Nanobody mutations at the surface of a putative quinol monooxygenase

The nanobody covered a patch of helix, strand and loop on its target, a putative quinol monooxygenase from Actinomycetes. Aromatic and aliphatic side chains shared this surface with several acidic ones.

Target sequence: MESPIVVVATIVPKKAAWDEVVSILNATQADVHSNESGCELYALHTDDECLVMVEKWTGRAELDQHFAAPPFNALGGLLEGKLAAEIEIKELRPVPAGSPTQGQL

Starting nanobody: EVQLVESGGGLVQPGGSLRLSCAASGRISGGMAMAWFRQAPGQEREFVAGILVASGDTLYADSVRGRFTNSRDNSKNTLYLQMNSLRAEDTAVYYCAAGSLLSGPDIPDEGKYKYWGQGTLVTVSS

Co-folded model of the target and the binder:
């Protein structure tokens, strides 16, 4: 049985490019939400110093389809020159505990 | 943290074949590309072949197209470069590299790649 995969991507825009990077990521969210049925979550967050995309994918195959998809492949070019640091991506497996709705994404 | 270790370099005759391996330690994400670059004496480092980890799609420099095959074994976390019909011009130190598809430069651009191996020497000589 395939377990879901959680992805946490940390994105640090240059200060002057903050709004533009948010706009680019919001467009990517819309494309992913509309076109990638394996996506269970693709949600942008911030602590006002960086942006964090929190994602949930039904399995490895679906995440790999995302990595091969045009919206993801276009991001490098769209974000070029606009970031203060390289994007950090962490892929995680759930470690479930307690309630199915509170103990995992 | 990804560490890359190349192996398989050596001395080979013109027209011969050689297979390079690049063993990766750590996780190679589907969101990454891997590539081979080479540097001949007195030359700048140049792109040889690239592969997108998730799709398996490959890209080749014109000088090696049809002679070299880039492939990856997901189960062994290893990138291979099969080099056939070798020529004297292929003599170089060959480097394995890995980087995020989200890095701005294009696949052939060495600036895309954060992780690099130490290199393995290929000498094509009669």
């Amino acid at each position: 049985m395939e377990s879901p995969i959680v992805v946490v991507a940390t994105i640090v825009p240059k200060k002057a490019a903050w709004d533009e990077v948010v706009s680019i990521l919001n467009a990517t969210q819309a494309d992913v939400h509309s076109n990638e049925s394996g996506c269970e979550l693709y949600a942008l967050h911030t602590d006002d110093e960086c942006l964090v995309m929190v994602e949930k994918w039904t399995g490895r195959a679906e995440l790999d389809q995302h990595f091969a998809a045009p919206p993801f492949n276009a991001l490098g070019g769209l974000l070029e020159g606009k970031l203060a640091a390289e994007i950090e991506i962490k892929e995680l497996r759930p470690v479930p505990a307690g309630s199915p709705t509170q103990g995992q994404l | 943290e990804v560490q890359l270790v190349e192996s398989g370099g050596g001395l080979v005759q013109p027209g011969g074949s050689l297979r390079l391996s690049c063993a990766a330690s750590g996780r190679i994400s589907g969101g990454m590309a891997m590539a081979w670059f080479r540097q001949a004496p007195g030359q700048e480092r140049e792109f040889v072949a690239g592969i997108l980890v998730a799709s398996g799609d490959t890209l080749y420099a014109d000088s090696v197209r049809g002679r070299f095959t880039n492939s990856r074994d997901n189960s062994k976390n290893t990138l291979y470069l099969q080099m056939n019909s070798l020529r004297a011009e292929d003599t170089a130190v060959y480097y394995c590299a890995a980087g995020s598809l989200l890095s701005g430069p294009d696949i052939p651009d060495e600036g895309k790649y954060k992780y690099w191996g130490q290199g393995t020497l290929v000498t094509v000589s009669s």

All structures and binding outcomes were computed predictions, not measurements. Residues were numbered sequentially along each chain, not by an antibody scheme, and all mutations were in the nanobody.

At the start, Ser29 in the nanobody's CDR1 loop hydrogen-bonded to target Glu91, and Ala54 in CDR2 lay against target Asp64 and Phe67. In CDR3, Leu101 rested on target Phe72, Leu102 nestled among target Phe72, Leu75 and Ile87, and Lys114 formed a salt bridge with target Glu86. Each variant was built from and compared with the best sequence so far, the working design.

With Gly30Tyr in the sequence, predicted affinity was lower. The CDR1 glycine had only grazed target Asp64, Phe67 and Glu91, and the tyrosine variant could not be placed reliably. The ring may have lacked room, or the loop may have needed glycine's flexibility.

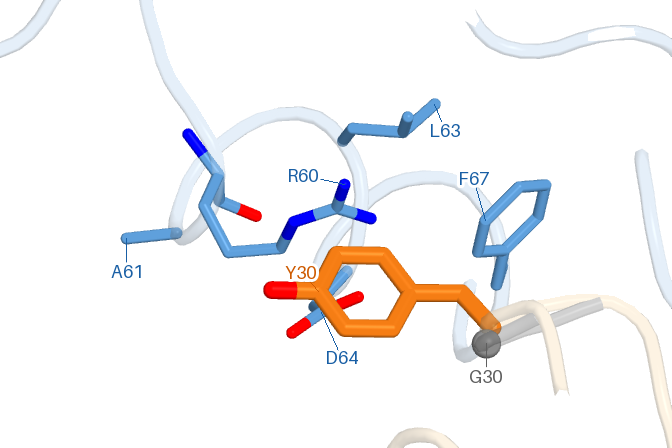
Gly30Tyr laid onto the earlier pose near target Arg60, Asp64 and Phe67, with the old residue gray, the new side chain orange and target residues blue. Only one of the repeated predictions is pictured each time, with dashes for its possible hydrogen bonds; a bond that most other predictions lack is treated as absent in the text.

Gly31Ala was predicted to make binding stronger and entered the working design. Where glycine had skimmed target Phe67 and Phe72, alanine packed against both rings. Its methyl group probably filled a small hydrophobic gap beside CDR1.

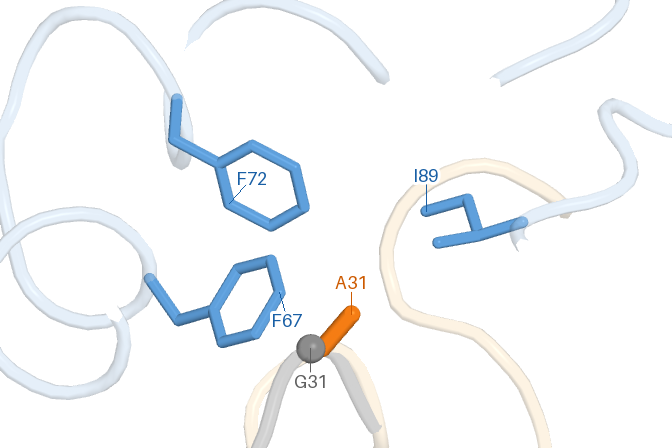
Gly31Ala with target Phe67, Phe72 and Ile89.

In the modelled complex, Arg27Trp/Ser29Leu/Ala31Met was a strongly affinity-reducing change. Binder Arg27, though near the like-charged target Arg60, had formed a salt bridge with target Glu91, which Ser29 also held. The mutations removed both polar groups and enlarged the side chain facing the target phenylalanines. No dependable pose emerged, and the separate effects could not be resolved.

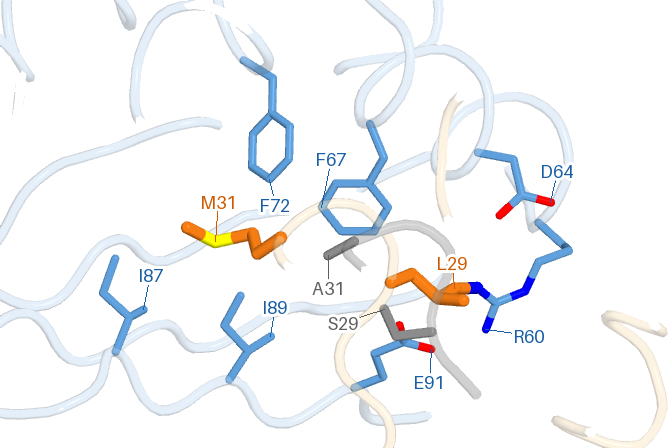
Ser29Leu and Ala31Met with target Phe67, Phe72 and Glu91.

Once Arg27Leu/Leu102Phe was introduced, computed affinity was far lower. Leucine could not replace arginine's charge pairing with target Glu91, and phenylalanine brought a rigid ring to a site where Leu102 now met target Phe72, Leu75, Ile87 and Ile89. Either could have contributed, as the variant's placement was uncertain.

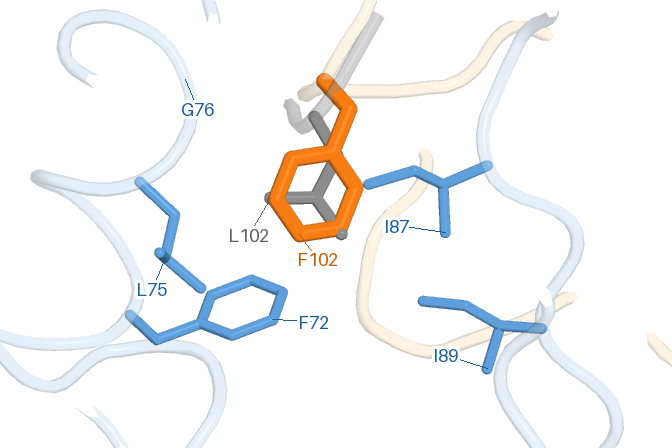
Leu102Phe with target Phe72, Leu75, Ile87 and Ile89.

According to the prediction, Leu102Ser/Ser103Thr would make binding much weaker. Binder Ser103 had only brushed target Glu86, whereas Leu102 had lain well within the hydrophobic patch. Trading that leucine for a small polar residue seemed the likelier cause, although no reliable complex was available to confirm it.

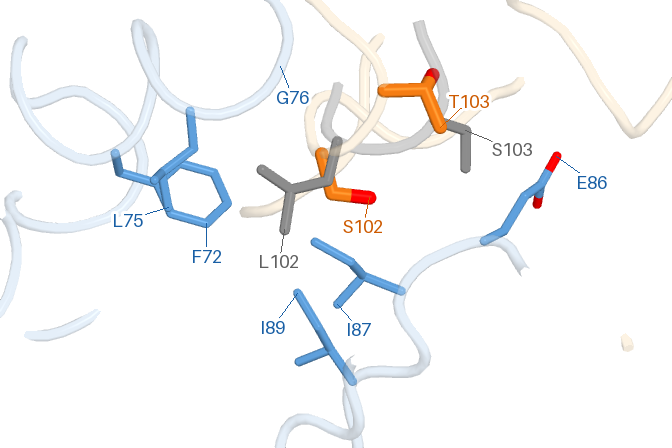
Leu102Ser/Ser103Thr with target Phe72, Leu75, Glu86 and Ile87.

Arg27Trp/Ser29Arg was modelled as a sharply affinity-reducing change. It removed the original salt bridge and hydrogen bond to target Glu91 and left the pose unresolved. CDR1 still carried an arginine, which suggested that positive charge nearby could not substitute for the original geometry.

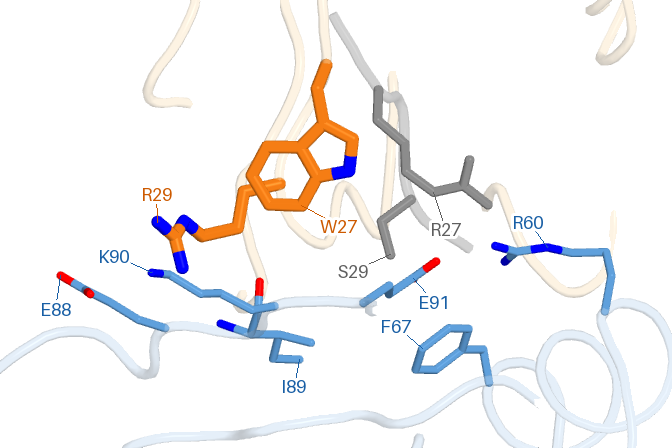
Arg27Trp/Ser29Arg laid onto the earlier pose near target Arg60, Phe67, Ile89 and Glu91.

With Lys114Ser in place, expected affinity was lower. In the working design's model, this CDR3 lysine made only marginal contact with target Glu86, as did the serine. The contacts therefore did not explain the decline, though longer-range charge attraction may have been lost.

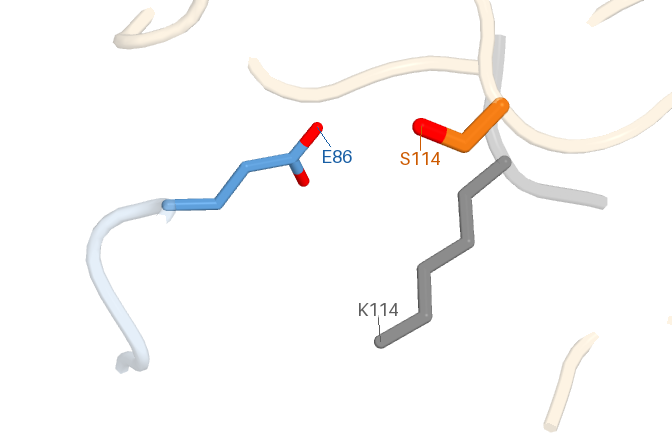
Lys114Ser with target Glu86.

Ser29Gly was predicted to weaken binding greatly. It deleted the hydroxyl that had bonded to target Glu91, and the nanobody no longer settled into a credible pose. This single mutation pointed to an important role for the serine, through its hydrogen bond, its restraint of the loop, or both.

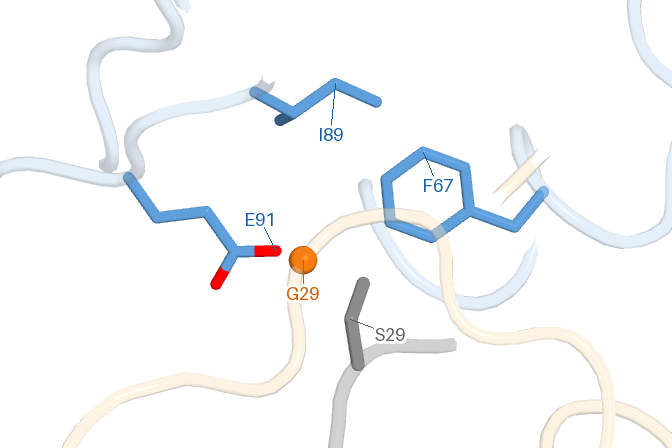
Ser29Gly with target Phe67, Ile89 and Glu91.

For the computed complex, Leu102Met was an affinity-reducing change. Methionine preserved hydrophobic character, yet the variant could not be positioned with confidence. Leucine's compact, branched shape probably suited target Phe72, Leu75, Ile87 and Ile89 better than a longer, flexible chain.

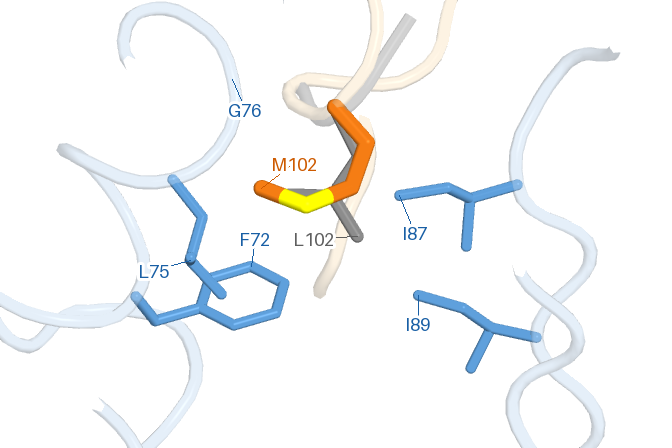
Leu102Met with target Phe72, Leu75, Ile87 and Ile89.

Once Leu52Lys/Asp106Asn was in the sequence, predicted affinity was higher, and both mutations joined Gly31Ala in the working design. Leu52 in CDR2 had made no lasting contact, but lysine reached target Asn73 and formed a hydrogen bond. Position 106 in CDR3 had no steady partner before or after. The new bond was a plausible cause, but both mutations also made the binder's charge more positive near an acidic surface, and neither was tested alone.

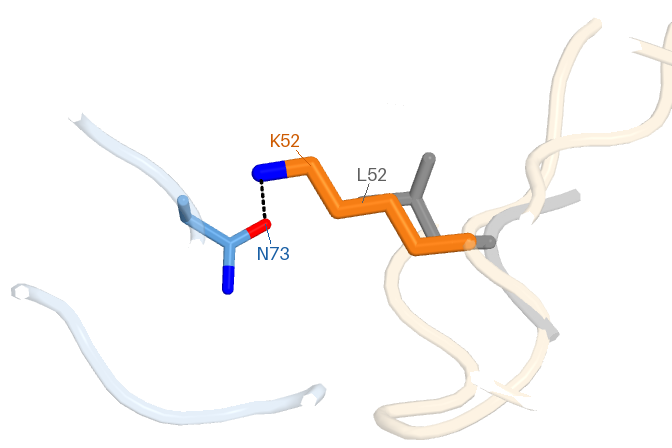
Leu52Lys with target Asn73.

On this prediction, Leu102His would make binding far weaker. Leucine had been seated against target Phe72, Leu75 and Ile87, and histidine gave no trustworthy pose. A polar ring was presumably ill suited to those nonpolar neighbours, in keeping with the earlier losses at this position.

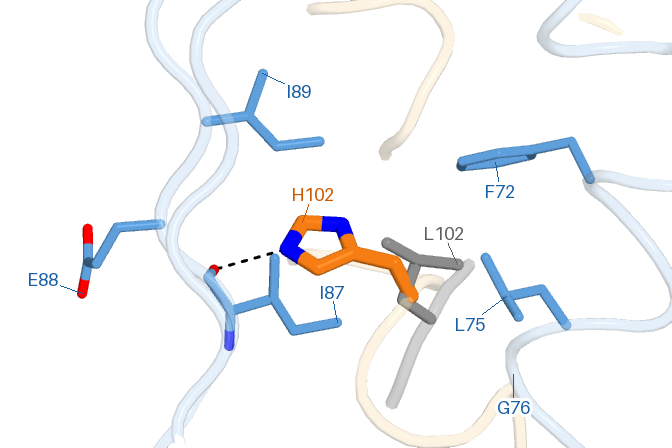
Leu102His with target Phe72, Leu75, Ile87 and Ile89.

Lys114Ser, repeated in the updated working design, was an affinity-reducing change in the model. Here the lysine formed a salt bridge with target Glu86, which serine replaced with a hydrogen bond. The neutral hydroxyl apparently did not make up for the lost charge.

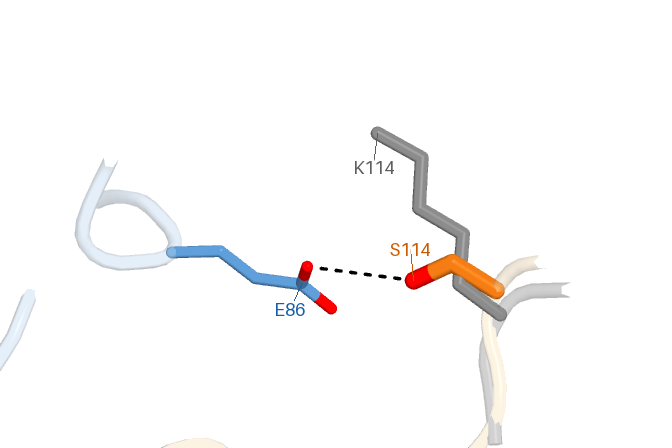
Lys114Ser with target Glu86.

With Lys52Tyr introduced, computed affinity was much lower. The hydrogen bond to target Asn73 disappeared, and tyrosine found no stable contact in its place. Like the original leucine, it left this polar site unengaged, supporting the inference that lysine's flexible reach and charged tip were useful.

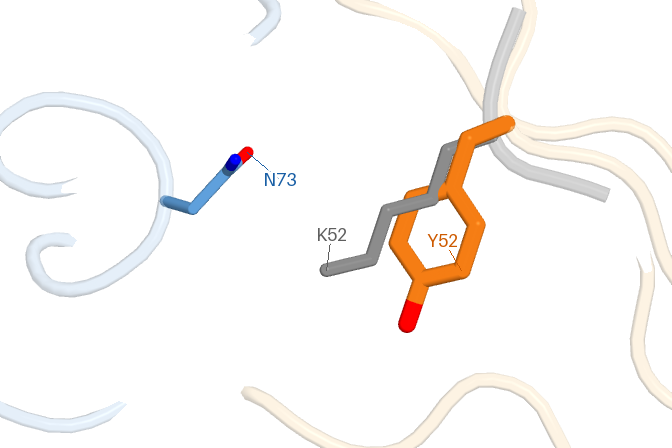
Lys52Tyr with target Asn73.

Ala33Val/Gly99Lys/Lys114Ser was predicted to strengthen binding, and all three mutations were carried forward. Positions 33 in CDR1 and 99 in CDR3 had no persistent target contact before or after, while Ser114 again exchanged the salt bridge to target Glu86 for a hydrogen bond. Elsewhere, binder Leu102 regained contact with target Ile89, and binder Lys112 gained a salt bridge to target Glu80. Since Lys114Ser alone had been unfavorable twice, one or both companions probably compensated, perhaps by repositioning CDR3 or restoring positive charge.

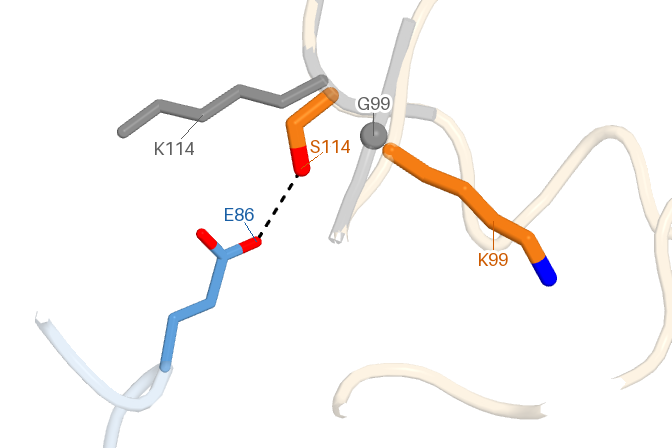
Lys114Ser and Gly99Lys, with target Glu86.

In the modelled complex, Ser29Gly/Ser55Ala/Leu102Phe was a strongly affinity-reducing change. Glycine lost the bond to target Glu91. In CDR2, Ser55 had rested on target Ala68, whereas alanine only grazed Ala68 and Asn73. Phenylalanine kept contact with target Phe72, Leu75 and Ile87 but lost Ile89, and binder Ser114 lost its bond to target Glu86. Ser29Gly had been very costly alone, so the share of the other mutations remained unclear.

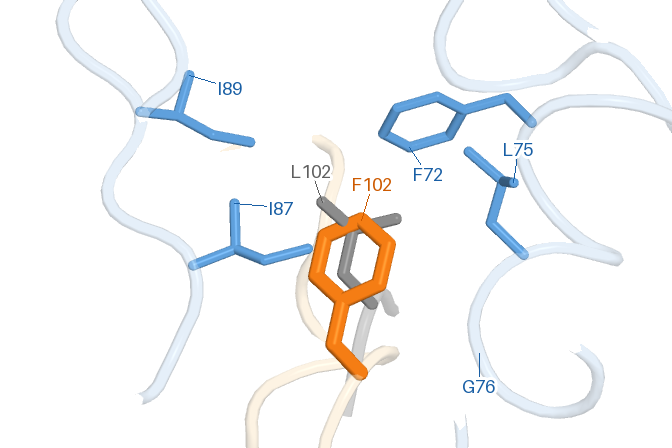
Leu102Phe with target Phe72, Leu75, Ile87 and Ile89.

Once Ser29Leu/Lys52Glu/Ser114Leu was in the sequence, expected affinity was far lower. The replaced residues had hydrogen-bonded to target Glu91, Asn73 and Glu86, respectively, and the variant had no well-defined placement. Losing all three side-chain donors while adding negative charge near an acidic surface offered a likely explanation.

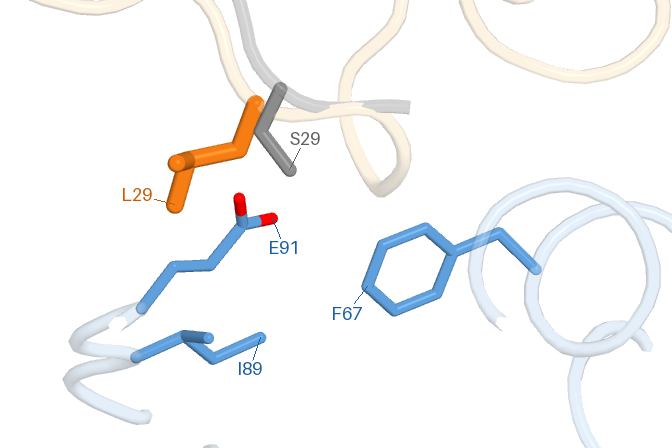
Ser29Leu with target Phe67, Ile89 and Glu91.

The best design overall carried Gly31Ala/Ala33Val/Leu52Lys/Gly99Lys/Asp106Asn/Lys114Ser. It was predicted to bind far better than the starting nanobody, with moderate confidence in its modelled interface.

Final nanobody: EVQLVESGGGLVQPGGSLRLSCAASGRISGAMVMAWFRQAPGQEREFVAGIKVASGDTLYADSVRGRFTNSRDNSKNTLYLQMNSLRAEDTAVYYCAAKSLLSGPNIPDEGKYSYWGQGTLVTVSS

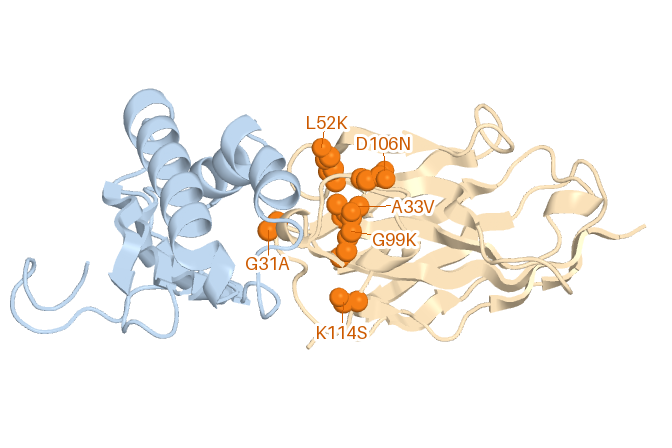
The final complex, with the target pale blue, the nanobody pale orange and side chains that differ from the start as orange spheres.

The predictions favored compact nonpolar side chains over the target's hydrophobic patch: alanine at binder position 31 against target Phe67 and Phe72, and leucine at 102 against target Phe72, Leu75, Ile87 and Ile89. Binder Ala54, Ser55 and Leu101 added packing, though none was tested alone. Around this core, the models favored polar partners, with binder Arg27 and especially Ser29 at target Glu91, Lys52 at target Asn73, and Lys112 at target Glu80. Opposite target Glu86, lysine at 114 was preferred in direct comparisons, and serine was retained only alongside Ala33Val/Gly99Lys. The predictions argued against replacing Ser29 or Leu102, placing tyrosine at 52, loading CDR1 with bulky side chains, or stripping away the donors that met the target's polar rim.